User: The target is S-adenosylmethionine decarboxylase from a Candidatus Aenigmatarchaeota archaeon.

Target sequence: MRNISREYEKEATIVLYECAKFPKDFKEMIEILNNIAELANVRIVSYCEHQHSNGAKSLAAIVEESNINLSEWLEYNTFIVRISSCNPNSNFEKVKSYLEKRLECKESKIDERKVQLYLNK

Starting binder: GRIKTKAELKQMKRIMDQRYEEREAELARSGSVNTPLYKILNQKFRDQALAYYHAKQAYRAAQ

Modelled complex:
């Protein structure tokens, strides 16, 4: 039987549908990333970017508490954010609200899960 | 301790924007994100962007 730790990782996938205002370039993608980090109370350590052949932008970040990933799905007018944090007080609803306003989407959805950690022996 | 002033933040952002434009100019010249010069310019841009946003967030938290 595994021993349950008081620590766990929180994960969220935030999907912004029917966005009207995609970031223009990676400067704007990085601005969005940093606003997410501020709202989630996590510190960005490093990030990398990639522009796909259809022009869609991806940005992946390492944070001190885990990671953040931003993806454009231009064919679907959809923006997806995946964020994880070991901070139990992280509140991803503020992030969702910011993204709704910034991207001017018509609908958004957040799916959260808990990744339970177990003590050894 | 080292909260930047508003004027210092403005200068840091100006430098960040300049480094972004230098990186983009190399991409336009070479057509590749894999040239040695692009990689140097990208690192300079990323370092400045991290510094700027960390300083901006500290400034806003102190308000």
């Amino acid at each position: 039987m595994r021993n349950i730790s008081r620590e766990y990782e929180k994960e969220a996938t935030i999907v912004l549908y029917e966005c009207a205002k995609f970031p223009k370039d990676f400067k704007e993608m990085i601005e969005i990333l940093n606003n997410i980090a501020e709202l989630a109370n996590v510190r960005i350590v490093s990030y990398c970017e990639h522009q796909h052949s259809n022009g869609a932008k991806s940005l992946a970040a390492i944070v001190e508490e885990s990671n953040i990933n931003l993806s454009e799905w231009l064919e679907y007018n959809t923006f997806i954010v995946r964020i994880s944090s070991c901070n139990p007080n992280s509140n991803f609803e503020k992030v969702k609200s910011y993204l709704e306003k910034r991207l001017e989407c018509k609908e958004s959805k957040i799916d959260e899960r808990k990744v339970q950690l177990y003590l050894n022996k | 301790g080292r909260i930047k002033t508003k004027a210092e933040l403005k200068q840091m952002k100006r430098i960040m924007d300049q480094r972004y434009e230098e990186r983009e100019a190399e991409l336009a010249r070479s057509g590749s994100v894999n040239t040695p010069l692009y990689k140097i310019l990208n690192q300079k841009f990323r370092d400045q962007a991290l510094a700027y946003y960390h300083a901006k967030q500290a400034y806003r938290a102190a308000q």

Advisor: All structures and binding changes here come from computational prediction, not measurement.

User: How would you classify the predicted effect of Phe45Ile with Tyr53Phe on affinity: enhancing, neutral or detrimental?

Advisor: Strongly detrimental. Both sit in the binder's second helix. Phe45 rests on the target's Ile30, whereas isoleucine only grazes target Tyr47. Phe53 keeps tyrosine's contacts with target Ile30 and Asn34 but loses Glu31. Thinner coverage of this target helix may be the cost, though the two effects cannot be separated.

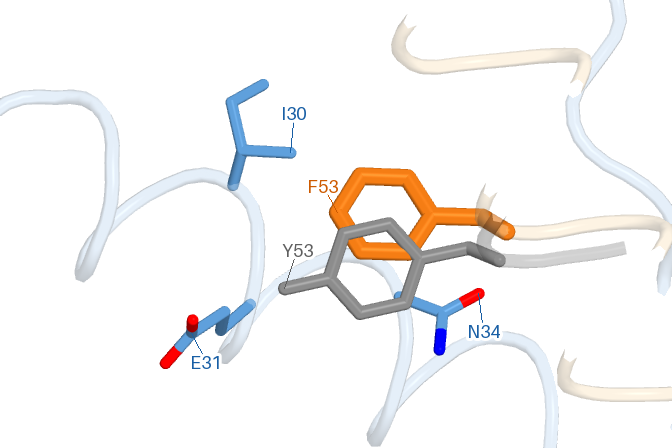
Tyr53Phe beside target Ile30, Glu31 and Asn34, with the old side chain gray, the new one orange and target residues blue. Only one of the repeated predictions is pictured each time, with dashes for its possible hydrogen bonds; the text goes by what most predictions agree on, which may be fewer bonds.

User: Where does the Leu50Pro variant land relative to the starting design?

Advisor: Far below it in the prediction. Leu50, in the second helix, lies across Ile44, Val45 and Tyr47 of a target strand. Proline keeps only Tyr47. It also lacks the amide hydrogen that a helix needs, so it may disturb the backbone while giving up nonpolar contact.

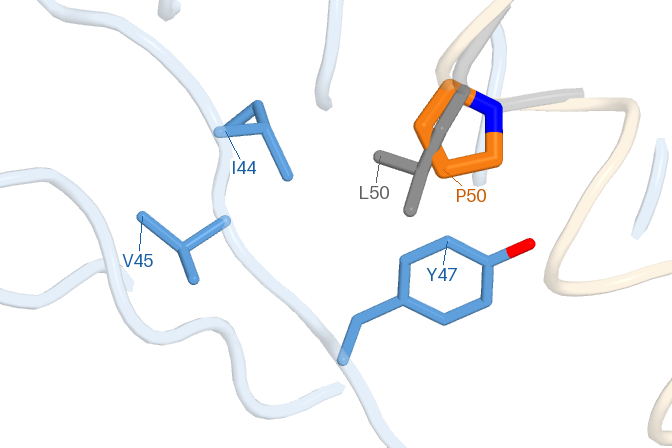
Leu50Pro with target Ile44, Val45 and Tyr47.

User: Is Ala7Lys with Gln57Arg expected to increase affinity?

Advisor: Yes, an increase is expected, and this variant becomes the current lead. Position 7, in the first helix, makes no lasting target contact either way. In the second helix, Arg57 keeps glutamine's packing on target Glu38 and trades a hydrogen bond to the backbone of target Asn34 for one to the backbone of Val42. A long, positive side chain plausibly suits this spot between an acid and a loop, but neither replacement is tested alone.

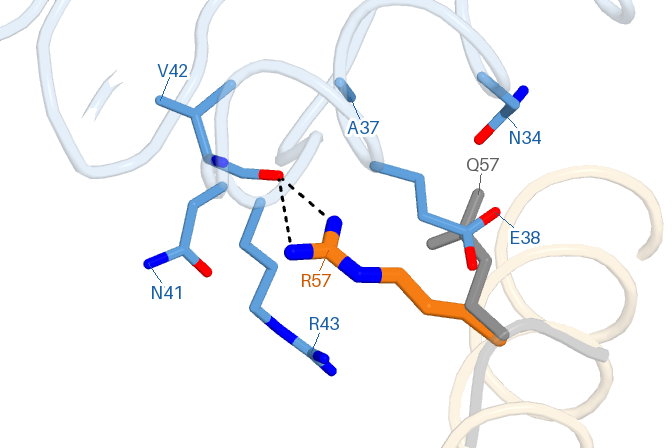
Gln57Arg near target Asn34, Glu38 and Val42.

User: Is Arg23Met with Arg46Val predicted to be enhancing, neutral or detrimental?

Advisor: Highly detrimental. Arg23, in the first helix, forms a salt bridge with target Glu49, which uncharged methionine hardly reaches. In the second helix, Val46 still packs on target Tyr47 but cannot make arginine's hydrogen bond to its backbone. Binder Asn42 picks up a hydrogen bond to that glutamate, apparently too little to compensate.

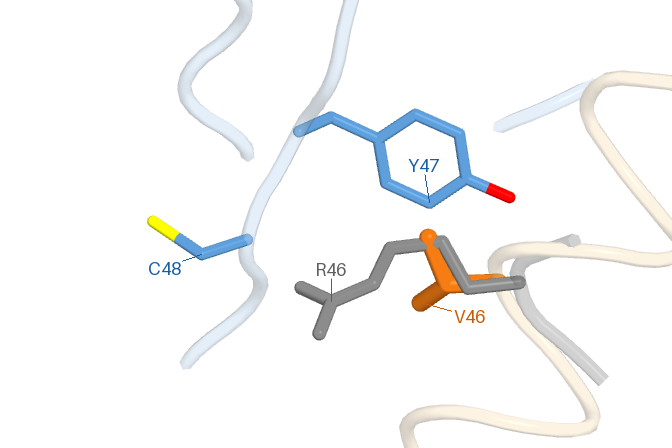
Arg46Val next to target Tyr47 and Cys48.

User: Where does Tyr20Glu land relative to the current lead?

Advisor: Far below it, as computed. Tyr20, in the first helix, leans on target Lys27. With glutamate, the binder cannot be placed reliably, so there are no trustworthy new contacts to explain the result.

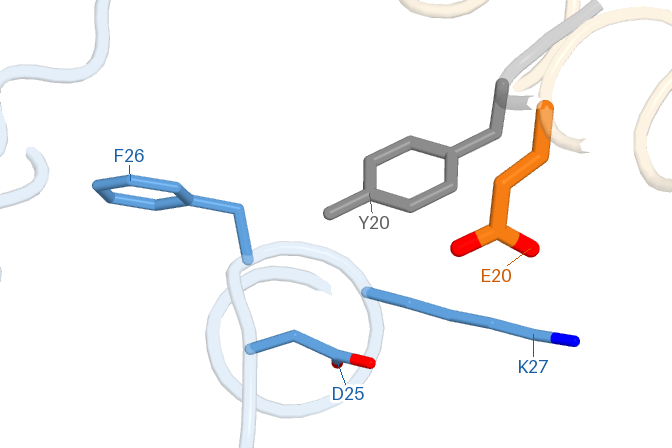
Tyr20Glu with target Asp25, Phe26 and Lys27.

User: Should Phe45Met increase affinity?

Advisor: No; little change is expected, and the lead keeps phenylalanine. Methionine packs on target Ile30 just as the ring does, suggesting that a flexible nonpolar chain can serve here. Binder Tyr20 also gains contact with target Phe26, and binder Arg57 a hydrogen bond to target Asn41, without evident benefit.

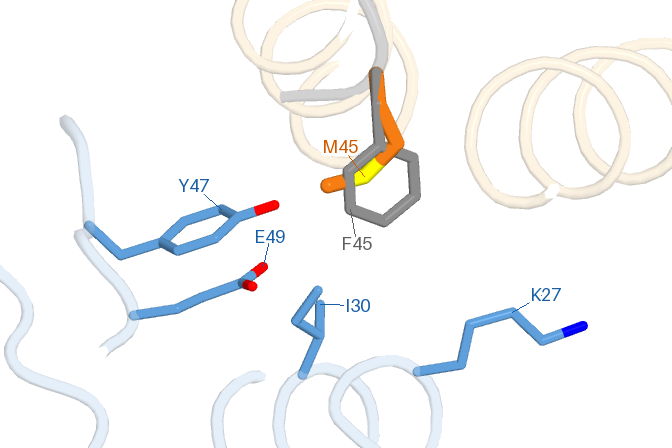
Phe45Met among target Lys27, Ile30, Tyr47 and Glu49.

User: How would you classify Arg23Tyr with Phe45Tyr?

Advisor: As very detrimental to predicted affinity. Tyr23 offers target Glu49 a neutral hydrogen bond in place of a salt bridge. Tyr45 loses phenylalanine's firm seat on target Ile30 and merely brushes it and nearby residues. The lost charge, an awkwardly placed hydroxyl, or both could be responsible.

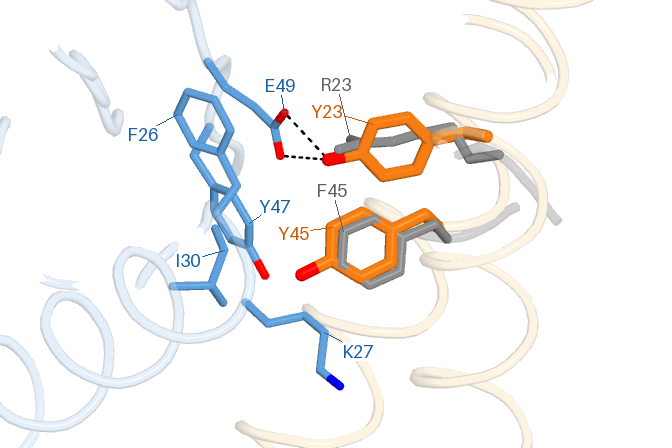
Phe45Tyr and Arg23Tyr with target Phe26, Lys27, Ile30, Tyr47 and Glu49.

User: Where does the Tyr20Asp variant fall against the current lead?

Advisor: Far below it in the model. Aspartate still contacts target Lys27, as tyrosine does, but puts a negative charge close to target Asp25. Binder Leu50 also loses target Tyr47, while binder Asn42 and Arg46 gain polar contacts with target Glu49. Both acids fare badly at position 20, which suggests charge repulsion, a need for the ring, or both.

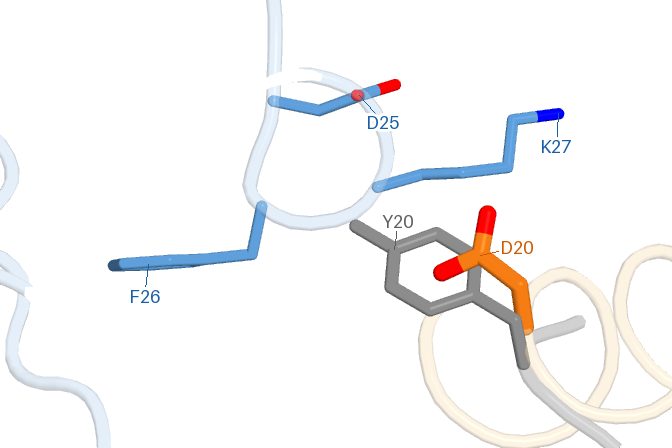
Tyr20Asp beside target Asp25, Phe26 and Lys27.

User: Is Ala49Pro with Leu50Tyr expected to raise affinity?

Advisor: No; a large decrease is expected. Ala49, in the second helix, only skims target Tyr47, while proline packs on target Ile30. Tyr50 keeps target Ile44 and Tyr47, exchanges Val45 for Ser46, and hydrogen-bonds to the Tyr47 backbone. However, binder Tyr53 loses its packing on target Ile30, and binder His54 its packing on target Arg43. A proline within the helix or the bulkier ring may unsettle these neighbors.

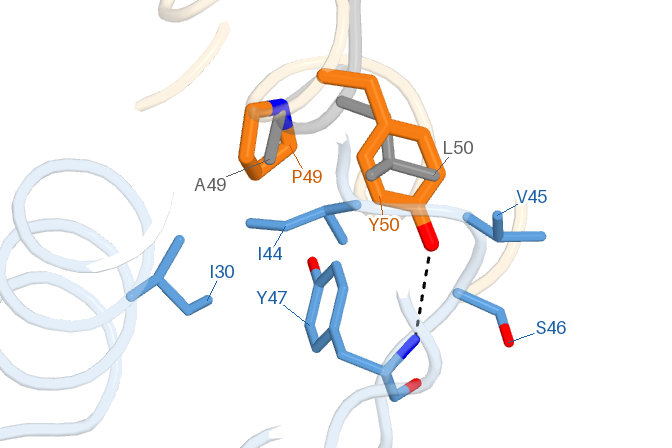
Leu50Tyr and Ala49Pro with target Ile30, Ile44, Val45, Ser46 and Tyr47.

User: Is the modelled effect of Ala49Val enhancing, neutral or detrimental?

Advisor: Enhancing, so Val49 joins the current lead. Where alanine scarcely meets target Tyr47, valine packs against both it and target Ile30. It seems to fill a nonpolar gap between the target's helix and strand without proline's backbone constraints. The gain comes even though binder Arg46 loses its hydrogen bond to the target Tyr47 backbone.

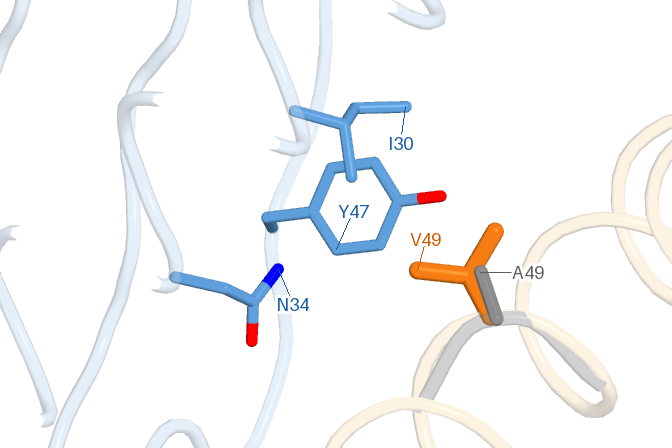
Ala49Val near target Ile30, Asn34 and Tyr47.

User: Where does Asp17Glu with Arg46Trp land relative to the current lead?

Advisor: Below it, by prediction. In the first helix, Glu17 loses aspartate's salt bridge to target Lys27, although binder Glu21 forms one instead. Trp46 extends arginine's packing on target Tyr47 to Ile30 and Glu49. The contacts do not readily explain the decline, and either replacement could cause it.

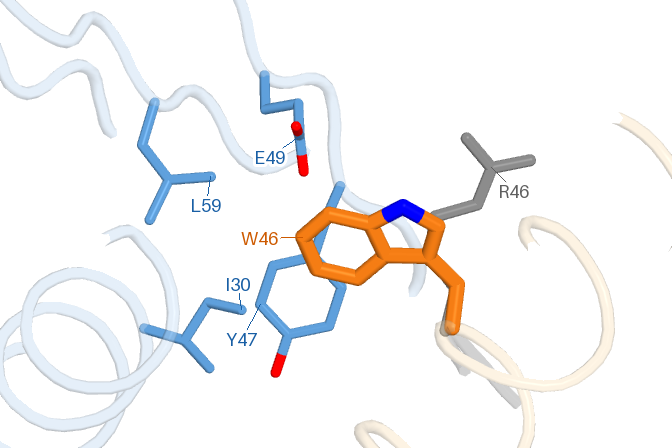
Arg46Trp with target Ile30, Tyr47, Glu49 and Leu59.

User: Is Arg57Lys expected to strengthen binding?

Advisor: No; weaker binding is expected. Lysine gives up both the packing on target Glu38 and the hydrogen bond to the target Val42 backbone, lying only loosely against that loop. Binder Tyr53 also loses target Glu31. Since the charge is unchanged, arginine's reach and broad hydrogen-bonding tip probably matter.

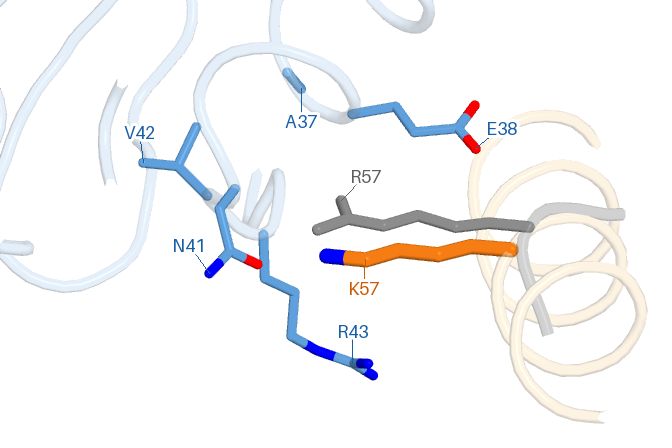
Arg57Lys near target Glu38, Asn41 and Val42.

User: How would you classify the predicted effect of Arg46Tyr?

Advisor: Enhancing, and this variant is now the current lead. Arginine packs only on target Tyr47, whereas tyrosine also covers target Ile30 and Glu49 and hydrogen-bonds to the glutamate. Binder Leu50 gains packing on target Val45 too. A ring with a hydroxyl seems to suit a nonpolar patch edged by an acid. Tryptophan covers the same residues without that bond, though its accompanying replacement clouds the comparison.

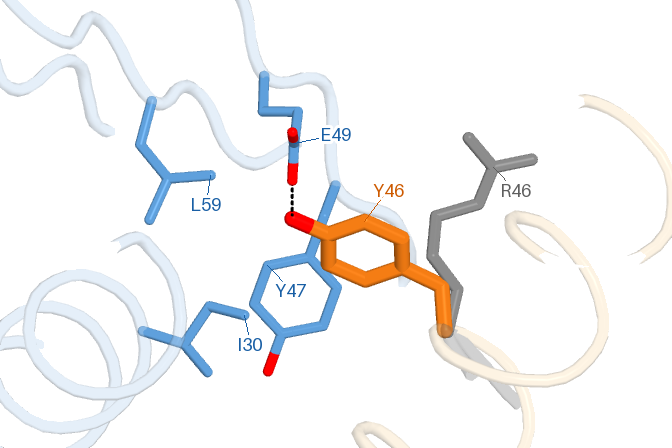
Arg46Tyr among target Ile30, Tyr47, Glu49 and Leu59.

User: Where does Tyr53Leu with Arg57Asn rank against the current lead?

Advisor: Far below it in the prediction. Leu53 retains target Asn34 but loses tyrosine's contacts with Ile30 and Glu31. Asn57 still packs on target Glu38, but hydrogen-bonds to Asn34 instead of the Val42 backbone. Both side chains may be too short for their jobs, though their shares of the loss are unknown.

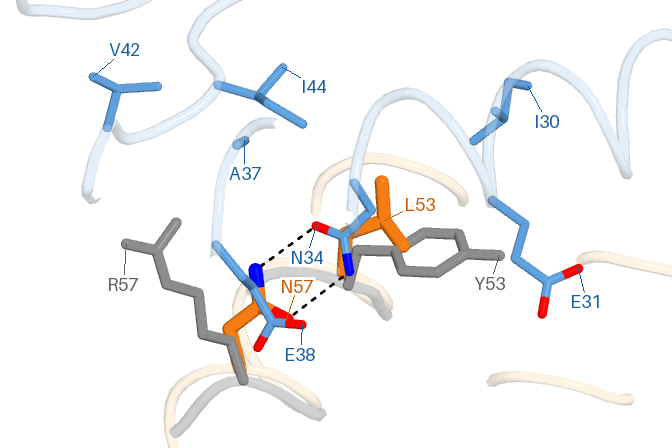
Tyr53Leu and Arg57Asn with target Ile30, Glu31, Asn34, Glu38 and Val42.

User: Should Lys56Tyr increase affinity?

Advisor: No; a decrease is expected. Lys56, in the second helix, lightly touches target Glu31, and tyrosine is just as loose against target Glu38. Meanwhile binder Tyr53 leaves target Ile30 and Glu31 for Ile44 and the Val42 backbone. That shift, or losing a positive charge near target acids, may explain the drop.

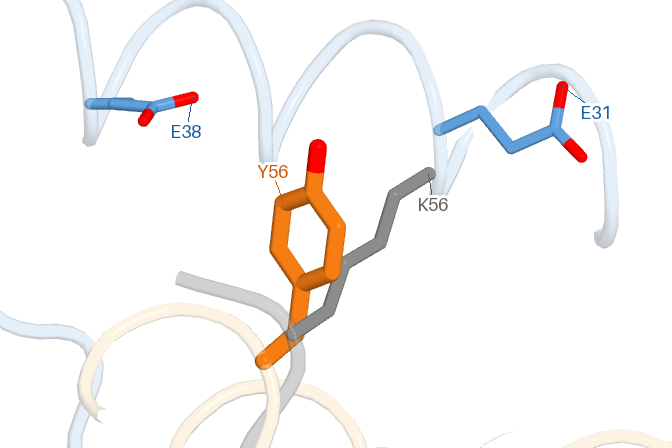
Lys56Tyr with target Glu31 and Glu38.

User: Is Tyr46Lys predicted to be enhancing, neutral or detrimental?

Advisor: Detrimental, so tyrosine stays. Lysine packs on target Tyr47 and hydrogen-bonds to its backbone, but loses the ring's contacts with target Ile30 and Glu49, including the hydrogen bond. Binder Leu50 also loses target Val45. As with arginine, a positive chain seems a poorer match here than tyrosine.

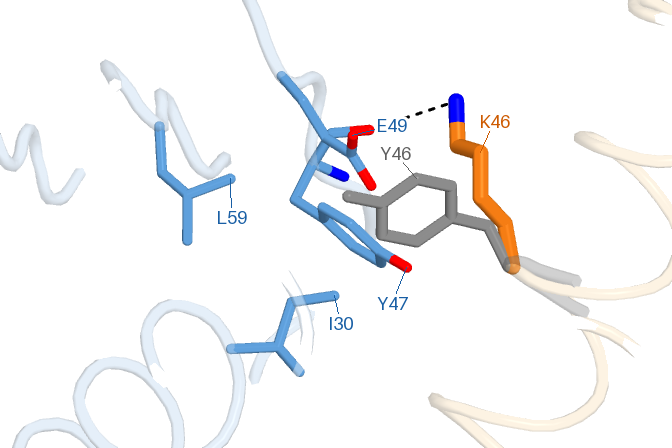
Tyr46Lys beside target Ile30, Tyr47, Glu49 and Leu59.

User: Which design is best overall, and what does this target want from a binder?

Advisor: The best carries Ala7Lys, Arg46Tyr, Ala49Val and Gln57Arg. It is predicted to bind far better than the starting design, with a confidently modelled interface.

Final binder: GRIKTKKELKQMKRIMDQRYEEREAELARSGSVNTPLYKILNQKFYDQVLAYYHAKRAYRAAQ

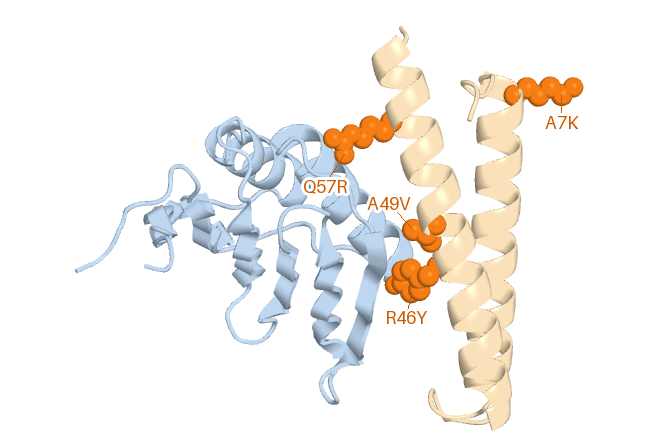
The whole final complex, with the target pale blue, the binder pale orange and side chains that differ from the start as orange spheres.

The predictions favor a second helix that covers the target's Ile30 and the strand from Ile44 to Tyr47. On the binder, that means phenylalanine or methionine at 45, a small branched side chain such as valine at 49, leucine at 50 and tyrosine at 53. At 46 they favor tyrosine, which combines packing with a hydrogen bond to target Glu49.

Around this core, the favored design keeps complementary polar groups. Binder Asp17 and Glu21 pair with target Lys27, which binder Tyr20 also packs against. Binder Arg23 pairs with target Glu49, and binder Arg57 reaches target Glu38 and the Val42 backbone. Binder His54 hydrogen-bonds to target Arg43 and the Ile44 backbone, and binder Arg60 pairs with target Glu38, though neither binder position is varied.

The predictions disfavor acids at binder position 20, proline at 50, lysine at 46 or 57, and tyrosine at 56. Removing Arg23 or Tyr53 also looks risky, although that evidence comes only from paired replacements.